A leucine on a short helix sits in the middle of this site on a gammaproteobacterial peroxiredoxin, offering both a greasy side chain and a backbone open to hydrogen bonding. Facing it is a 79-residue helical minibinder. All structures and binding effects here are computed, so experiments could tell a different story.

Target: MKKIALLISALISTSVYAQFETTTESAKFGPGQVVTLEKTNQFDLIGHAVKVGDLMPSAQLMTSDLQPYDTSAESKKIKIYSVLTSVDTPVCVQQAIDLSAYIKAHGNEHKDIEFYAISADTPFAQQRFIKEHSLSGVTYLSDASEHQFGLKTGSQIQQLGLLTRSIIVTDINNKITYIQRVPELTSIPDLVAAVKVADKNL

Starting binder: LMTIFQQLKKILEEGDVDIDEIKQDLKEQLKGNPKAMKDLLAEMKNYIDDPDESDEELKEQVRSIYYFQRHEFLKENGI

Predicted complex (target, then binder):
């Protein structure tokens, strides 16, 4: 059998990988924007950027229980969307556990807020992830079928076909009132800040 | 010089390959080199998504390698 004999002419450097930290930094979605790995390796965003003040575009998603969900559906509640890059990665594991624990501890204080997680993983991968970590209180939404959410919000990472990490808050009229688009792939978004904005809009 | 993807494509086109062995070889050779892996992932994705590329068997082989390497890339880099 043939082996790949690769000519890697670039200097191979060992990077000390930074542990993921919570950031308050935020950047924009869409073409011309980048998300970084270790501040130097850039990935390109594609799709039609959303901004604060826009109506959340209609994206056809599927719950981890294989039910349809449309991001433009009417609701009498404020929605917080945690946008995850992939459910099987250490950053997403920590985010999901922390979010589930937050809702378990404080969910009764926020009964007028619905919590969602969106990723480009399949519904089956999301269901396995939920079960493995005993997660609760968050509705998981898959963008795997047609990538509508990533392309309609400007959150798709071109090279990976996955979603750049962010938090988006919408009011009861489906208007976006808050965006934190994390500029570095190893950083965690600030859920507490997003919840504070959601509470102010009550 | 040929890119890593061009070398990979040539090897796959010659046939008689062990896809699982290729996956492990790429993983080991690109370990700790996120820029090279990003460039490889981009070229593989562009090939998979190109409607003018008609070799569906080769596309399926590249797709299998792409998702494996993407997964390892995310894990290695703490994404």
């Amino acid at each position: 059998m043939k082996k790949i004999a690769l000519l890697i002419s670039a200097l191979i450097s060992t990077s000390v990988y930074a542990q993921f930290e919570t950031t308050t930094e935020s950047a924009k979605f869409g073409p011309g924007q980048v998300v970084t790995l270790e501040k130097t390796n850039q990935f390109d965003l594609i799709g039609h950027a959303v901004k604060v003040g826009d109506l959340m575009p209609s994206a056809q998603l599927m719950t981890s229980d294989l039910q349809p969900y449309d991001t433009s559906a009417e609701s009498k509640k404020i929605k917080i969307y945690s946008v995850l890059t992939s459910v099987d990665t250490p950053v997403c594991v920590q985010q999901a556990i922390d979010l589930s624990a937050y809702i378990k501890a404080h969910g009764n204080e926020h009964k007028d807020i619905e919590f969602y997680a969106i990723s480009a993983d399949t519904p089956f991968a999301q269901q396995r992830f939920i079960k493995e970590h005993s997660l609760s209180g968050v509705t998981y939404l898959s963008d795997a079928s047609e990538h509508q959410f990533g392309l309609k919000t400007g959150s798709q990472i071109q090279q990976l076909g996955l979603l750049t990490r962010s938090i988006i808050v919408t009011d009861i009229n489906n208007k976006i009132t808050y965006i934190q688009r994390v500029p570095e792939l190893t950083s965690i978004p600030d859920l507490v800040a997003a919840v504070k904005v959601a509470d102010k809009n009550l | 010089l040929m890119t890593i993807f061009q070398q990979l494509k040539k090897i796959l086109e010659e046939g008689d390959v062990d896809i699982d062995e290729i996956k492990q070889d790429l993983k080991e050779q690109l370990k700790g080199n996120p820029k090279a892996m990003k460039d490889l992932l981009a070229e593989m994705k562009n090939y998979i998504d190109d409607p003018d590329e008609s070799d569906e068997e080769l596309k399926e082989q590249v797709r299998s390698i792409y998702y494996f390497q993407r997964h390892e890339f995310l894990k290695e880099n703490g994404i």

That leucine is the target's Leu160, and the binder's fourth helix meets it with Tyr66, Arg70 and Phe73. Helix 3 lies along target Asn41, Phe43, Gln158 and Gln159, while helices 1 and 2 touch the target's N-terminal tail. Each mutant is built on and compared with the working design, meaning the best binder so far.

## Mutant 1

Glu14→Gln changes a residue salt-bridged to target Lys2. Arg70→Asp changes one that hydrogen-bonds to the target's Leu160 backbone and rests against Leu160 and Leu162. Predicted binding heads sharply downward, and no reliable pose emerges. A short, acidic aspartate probably cannot replace arginine's reach or hydrogen bond, though removing the charge at position 14 may also hurt.

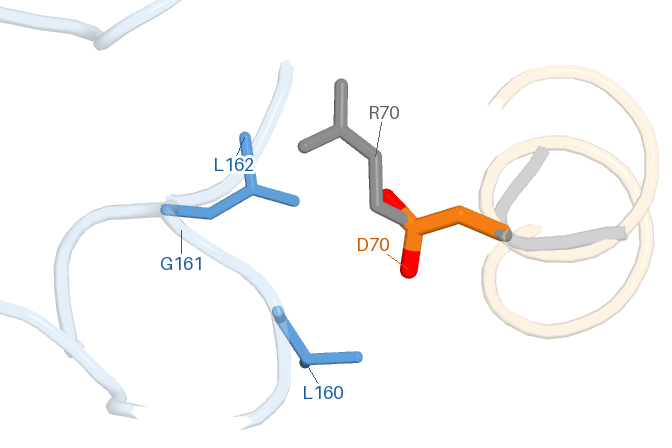
Arg70→Asp laid onto the earlier pose near target Leu160 and Leu162, with the old side chain gray, the new one orange and target residues blue. Here and below, any dashes link polar atoms that lie close in one sampled model; some don't hold up in repeat predictions, and the text doesn't count them.

## Mutant 2

Pro34→Ser and Lys45→His both fall in helix 3. The proline's backbone hydrogen-bonds to target Asn41; the lysine bonds to the target's Gln158 backbone and leans on Gln158 and Gln159. Checked in silico, the pair looks like a downgrade. Ser34 only grazes Asn41, which binder Lys38 also lets go, while His45 keeps the backbone bond but packs against target Gly161 instead. A new bond from binder Tyr66 to the Gly161 backbone apparently doesn't compensate.

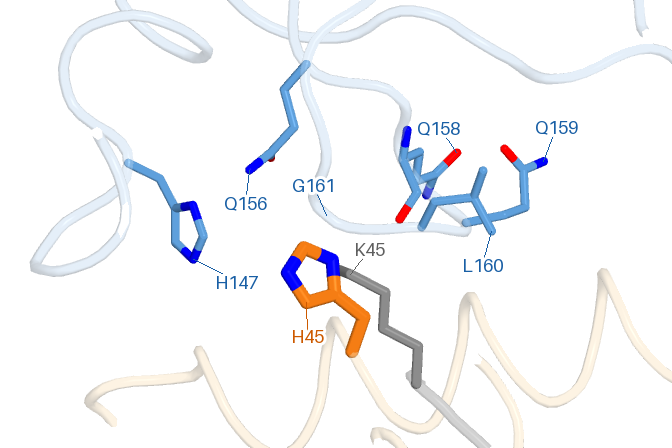
Lys45→His beside target Gln158, Gln159 and Gly161.

## Mutant 3

Pro34→Val alone replaces that same proline, with its backbone bond to target Asn41. So, mutant versus working design: the mutant is predicted to bind tighter, and it becomes the new working design. Val34 nestles against target Leu37 and Asn41. Binder Lys38 again loses Asn41, so the added hydrophobic contact seems to outweigh that loss.

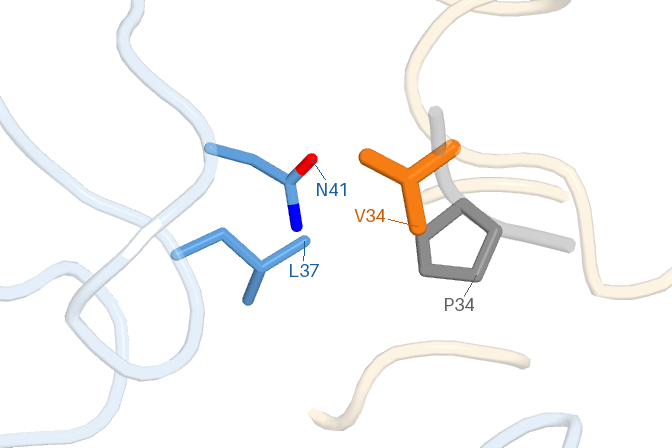
Pro34→Val beside target Leu37 and Asn41.

## Mutant 4

In helix 4, Tyr66→Arg replaces a hydrogen-bond partner of the target's Gln159 and Leu160 backbone, and Glu76→Gln alters a residue without lasting target contact. The computed binding call is a heavy loss, with no dependable placement of the binder. I suspect position 66, since flexible arginine is a poor substitute for a hydroxyl held on a rigid ring.

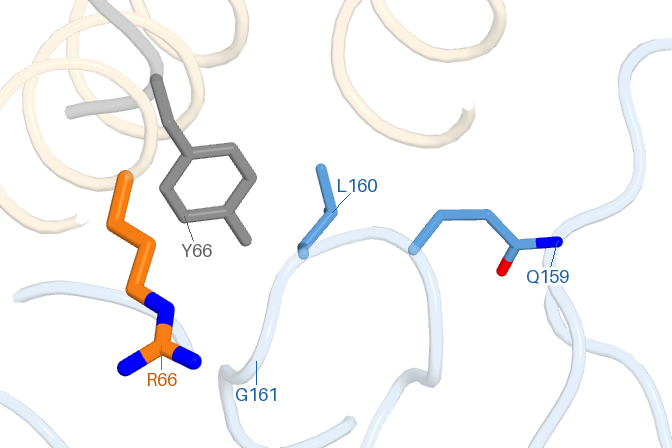
Tyr66→Arg laid onto the earlier pose, by target Gln159, Leu160 and Gly161.

## Mutant 5

Lys31→Thr changes a loop residue that just brushes target Ser13. Ile79→His changes the binder's last residue, which packs against target Leu37, Thr85 and Leu185 while its backbone hydrogen-bonds to Thr89 and Arg165. With both, the modelled hold loosens drastically and the pose becomes uncertain. Polar histidine plausibly fits that largely aliphatic patch badly, though Thr31 could contribute.

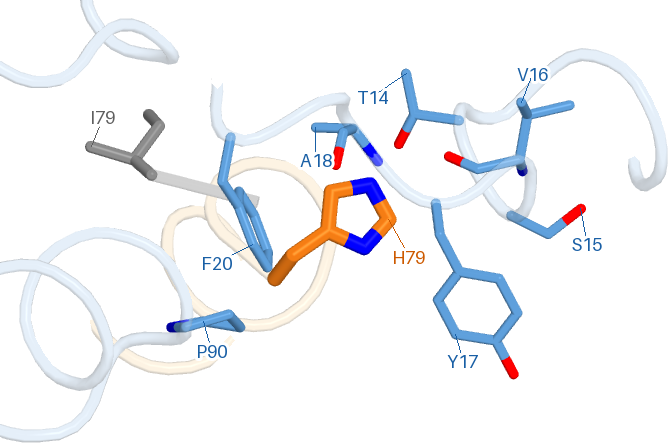
Ile79→His laid onto the earlier pose, with target Tyr17, Phe20 and Pro90 among the residues drawn.

## Mutant 6

Leu74→Tyr enlarges a helix 4 residue lying against target Thr89 and Leu162, and Ile79→Val trims the side chain touching target Leu37, Thr85 and Leu185. Affinity is estimated to be far below the working design's. There is no trustworthy pose to inspect, but tyrosine may crowd its spot, valine may underfill its own, or both.

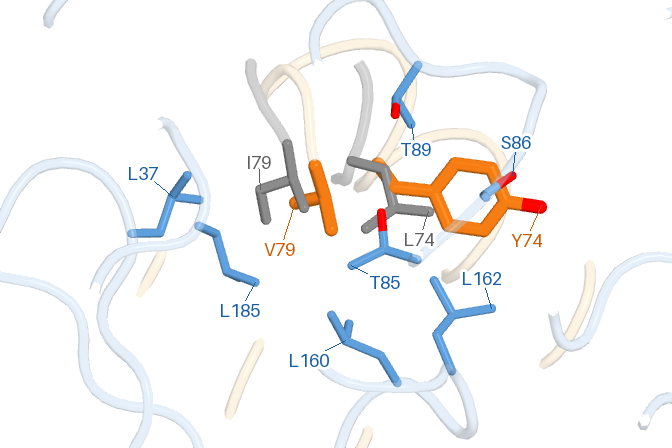
Leu74→Tyr and Ile79→Val with target Leu37, Thr89, Leu162 and Leu185.

## Mutant 7

Val34→Glu and Asn77→Leu change two residues touching target Leu37; the valine also meets target Asn41. The predicted direction for binding is steeply downward, and the binder finds no convincing position. Putting a carboxylate against a leucine is a likely cost, although this pair cannot separate the two mutations.

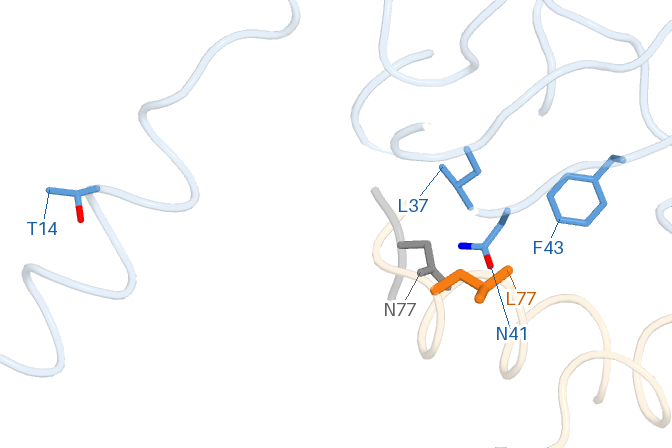
Asn77→Leu with target Leu37, Asn41 and Phe43.

## Mutant 8

Leu1→Ser changes the binder's first residue, which has no regular target partner. In silico, it looks like a wash. Serine finds no partner either, which probably explains why. Elsewhere, binder Asp18 picks up target Met1 and binder Tyr66 drops its bond to target Gln159. Leu1 stays.

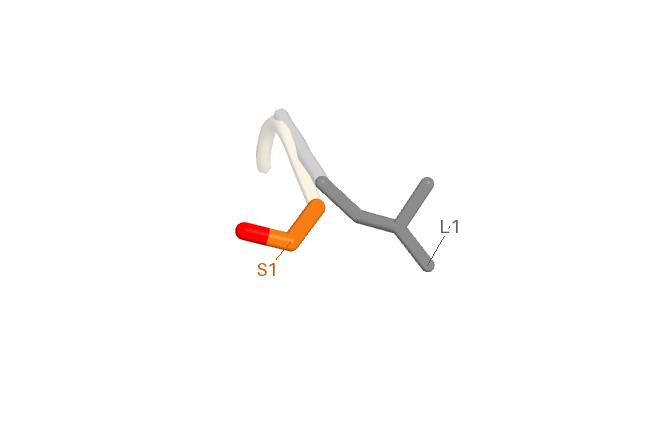
Leu1→Ser, with the old binder laid onto the new pose and no target residue close enough to draw.

## Mutant 9

Leu26→Ile alters a helix 2 residue that touches target Ile4 in the starting binder but has no consistent contact in the working design. Side by side, mutant and working design are expected to bind about equally. Isoleucine makes no steady contact either, and this conservative swap is not kept here.

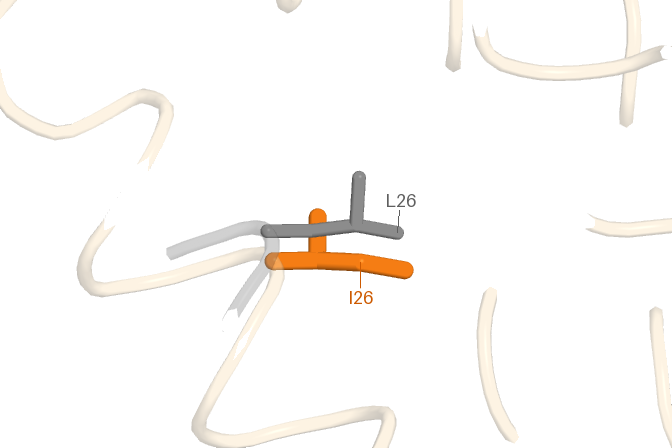
Leu26→Ile, with no target residue in drawing range.

## Mutant 10

Arg70→Leu removes the side chain that bonds to the target's Leu160 backbone and covers Leu160 and Leu162. Ile79→Trp enlarges the one against target Leu37, Thr85 and Leu185. The modelled verdict is a large loss, without a credible pose. Leucine's side chain cannot hydrogen-bond and tryptophan may be too bulky; either could be responsible.

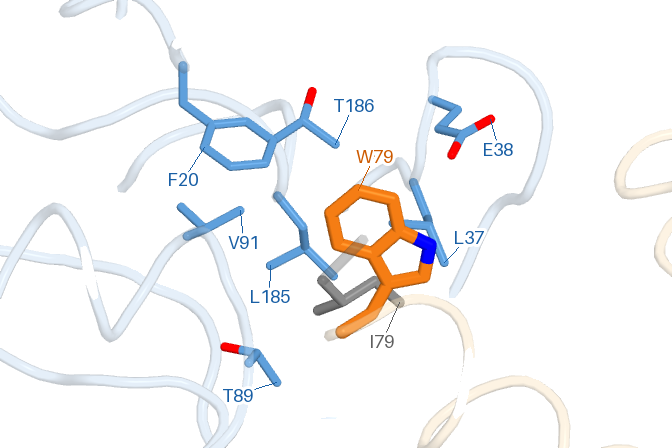
Ile79→Trp with target Leu37, Thr89, Val91 and Leu185.

## Mutant 11

Lys38→Ser shortens a helix 3 residue that bonds to the target's Gln42 backbone and lies across Phe43 and Gln159. Asn77→Leu accompanies it, at a contact with target Leu37. With these, the predicted grip loosens. Ser38 retains only Phe43; Leu77 still touches Leu37, but binder Val34 and Ile79 no longer do. Serine likely lacks the necessary reach. The milder loss also hints that Glu34 contributes to mutant 7's collapse.

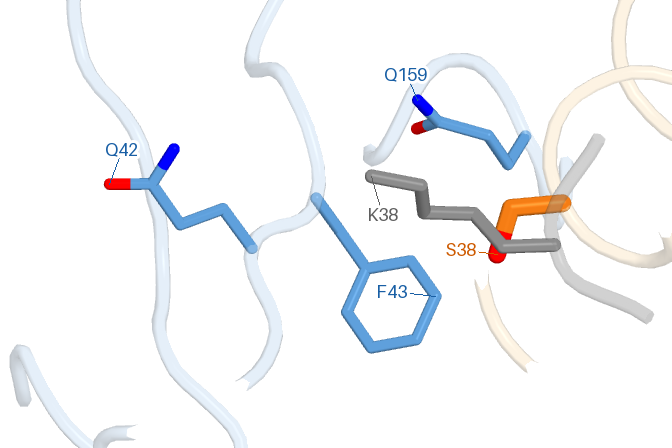
Lys38→Ser beside target Gln42, Phe43 and Gln159.

## Mutant 12

Lys45→Leu replaces a residue now resting on target Gln158 and Gly161, and Asn77→Thr one resting on target Leu37. Estimated affinity is close to the working design's, so neither is adopted. The binder shifts: Leu45 only skims the target, and Thr77 keeps Leu37 while Val34 and Ile79 lose it. Binder Tyr66 also loses its bond to target Gln159. A new backbone hydrogen bond between binder Gly78 and target Val91 may offset these losses.

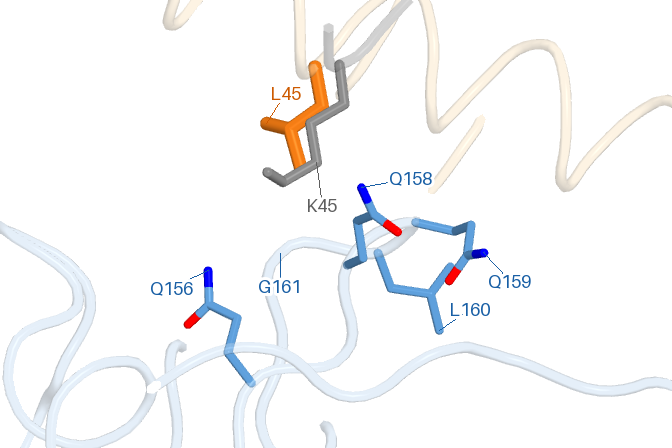
Lys45→Leu near target Gln158, Gln159, Leu160 and Gly161.

## Mutant 13

Leu26→Ile, at a position without steady contact, comes with Ala42→Gly, which removes a helix 3 methyl group where the binder meets target Gln159. Predicted binding moves strongly upward, and both mutations enter the working design.

Gly42's backbone hydrogen-bonds to target Gln158, as does binder Asn46, while Lys45 gives up its packing there. Binder Tyr66 adds a bond to the target's Gly161 backbone, and Ile26 touches target Ile4. Since Leu26→Ile alone is neutral, glycine is the likely driver, perhaps helped by Ile26. Glycine usually costs helix stability, but here it seems to allow a closer approach.

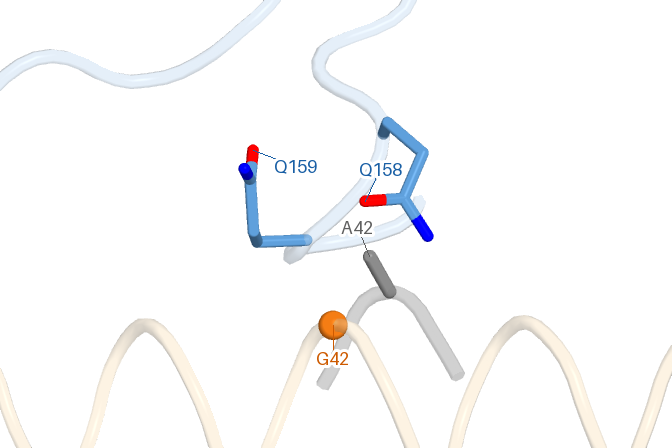
Ala42→Gly beside target Gln158 and Gln159.

## Mutant 14

Lys38→His replaces the lysine that bonds to the target's Gln42 backbone and lies on Phe43 and Gln159. Checked computationally, this looks like a major downgrade. Histidine keeps those contacts and even adds a hydrogen bond to Gln159, so the contacts don't explain the result.

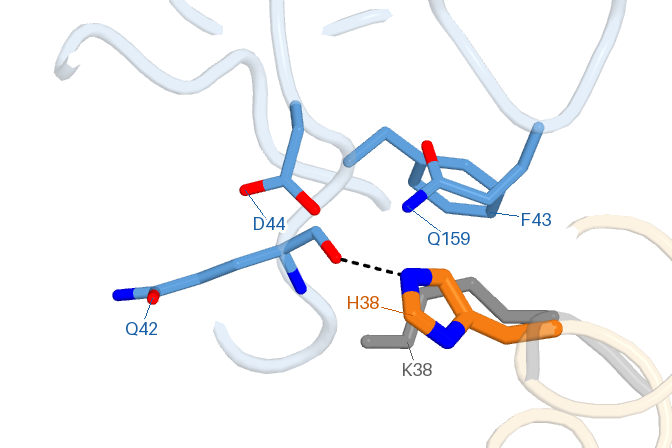
Lys38→His with target Gln42, Phe43, Asp44 and Gln159.

## Mutant 15

Lys10→Ala in helix 1 and Gln69→Asn in helix 4 change residues with no persistent target contact. Set against the working design, the mutant is predicted to bind about the same. Neither replacement engages the target, presumably the reason, and neither is carried forward.

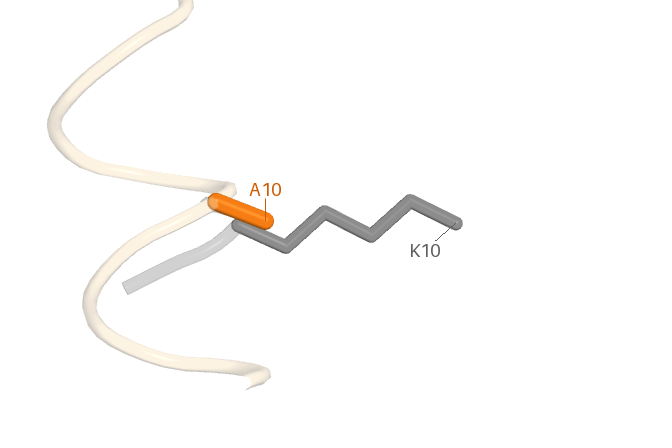
Lys10→Ala, with no target residue near enough to show.

## Mutant 16

His71→Lys and Glu76→Gln alter helix 4 residues that lack stable target partners. The computed call is no real change, and the working design stands. Both new residues remain uninvolved. Tolerance of Gln76 here strengthens the case against Arg66 in mutant 4.

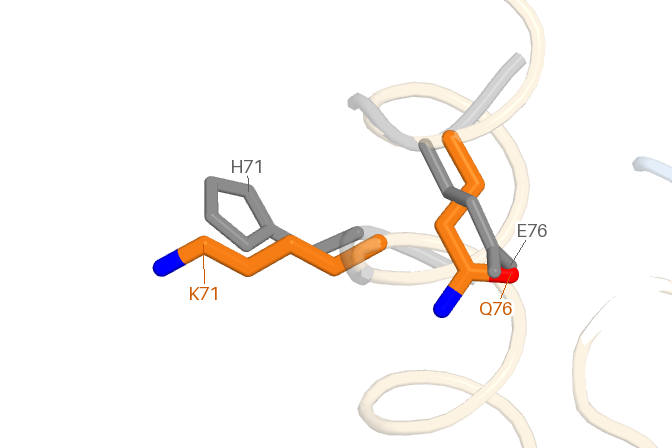
His71→Lys and Glu76→Gln, with no target residue close enough to draw.

## Mutant 17

Asp16→Ala removes a charge from a binder loop position with no lasting target contact. The modelled hold is essentially unchanged. Alanine stays out of the interface too, suggesting this charge matters little, and the mutation is not kept.

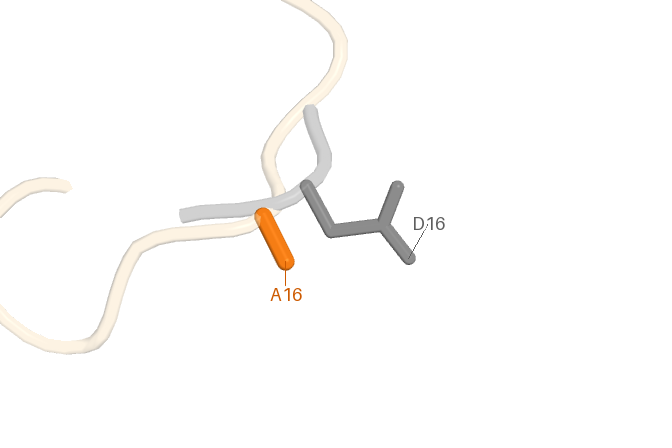
Asp16→Ala, with no target residue near enough to appear.

## What this target wants

The best design overall is mutant 13, carrying Leu26→Ile, Pro34→Val and Ala42→Gly. It is predicted to bind far better than the start, with a confidently modelled interface.

Final binder: LMTIFQQLKKILEEGDVDIDEIKQDIKEQLKGNVKAMKDLLGEMKNYIDDPDESDEELKEQVRSIYYFQRHEFLKENGI

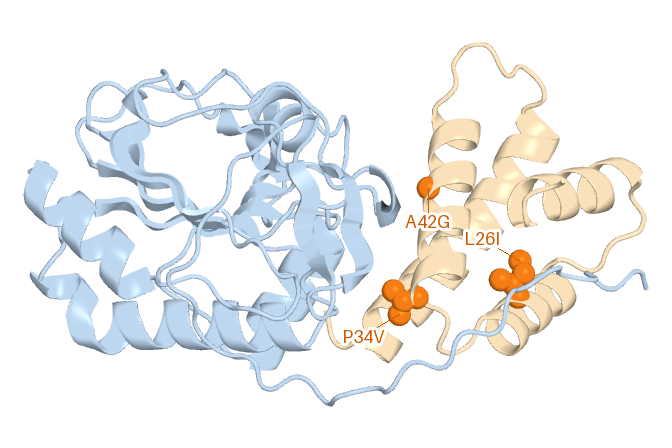
The final complex, with the target pale blue, the binder pale orange and side chains that differ from the start as orange spheres.

The predictions favor a binder that hydrogen-bonds to the target's backbone around Leu160 while covering the neighboring hydrophobic side chains. On helix 4, that means tyrosine at 66 and arginine at 70, with Phe73 and Leu74 supplying nonpolar packing. A terminal isoleucine at 79 suits target Leu37 and Leu185, its backbone bonding to Thr89, Val91 and Arg165. Most of these preferences rest on paired mutations, and Phe73's on contacts alone.

On helix 3, they favor a small hydrophobic residue at 34 against target Leu37, lysine at 38 reaching the target's Gln42 backbone, and glycine at 42, which apparently lets its own backbone and Asn46 engage target Gln158. Binder Glu14, Ile26 and Gln29 help hold the target's tail in the model.

They argue against serine or histidine at 38 and, less directly, glutamate at 34, arginine at 66, aspartate or leucine at 70, and bulky rings at 74 or 79. Binder positions 1, 10, 16, 69, 71 and 76 tolerate the substitutions tried, with no predicted gain.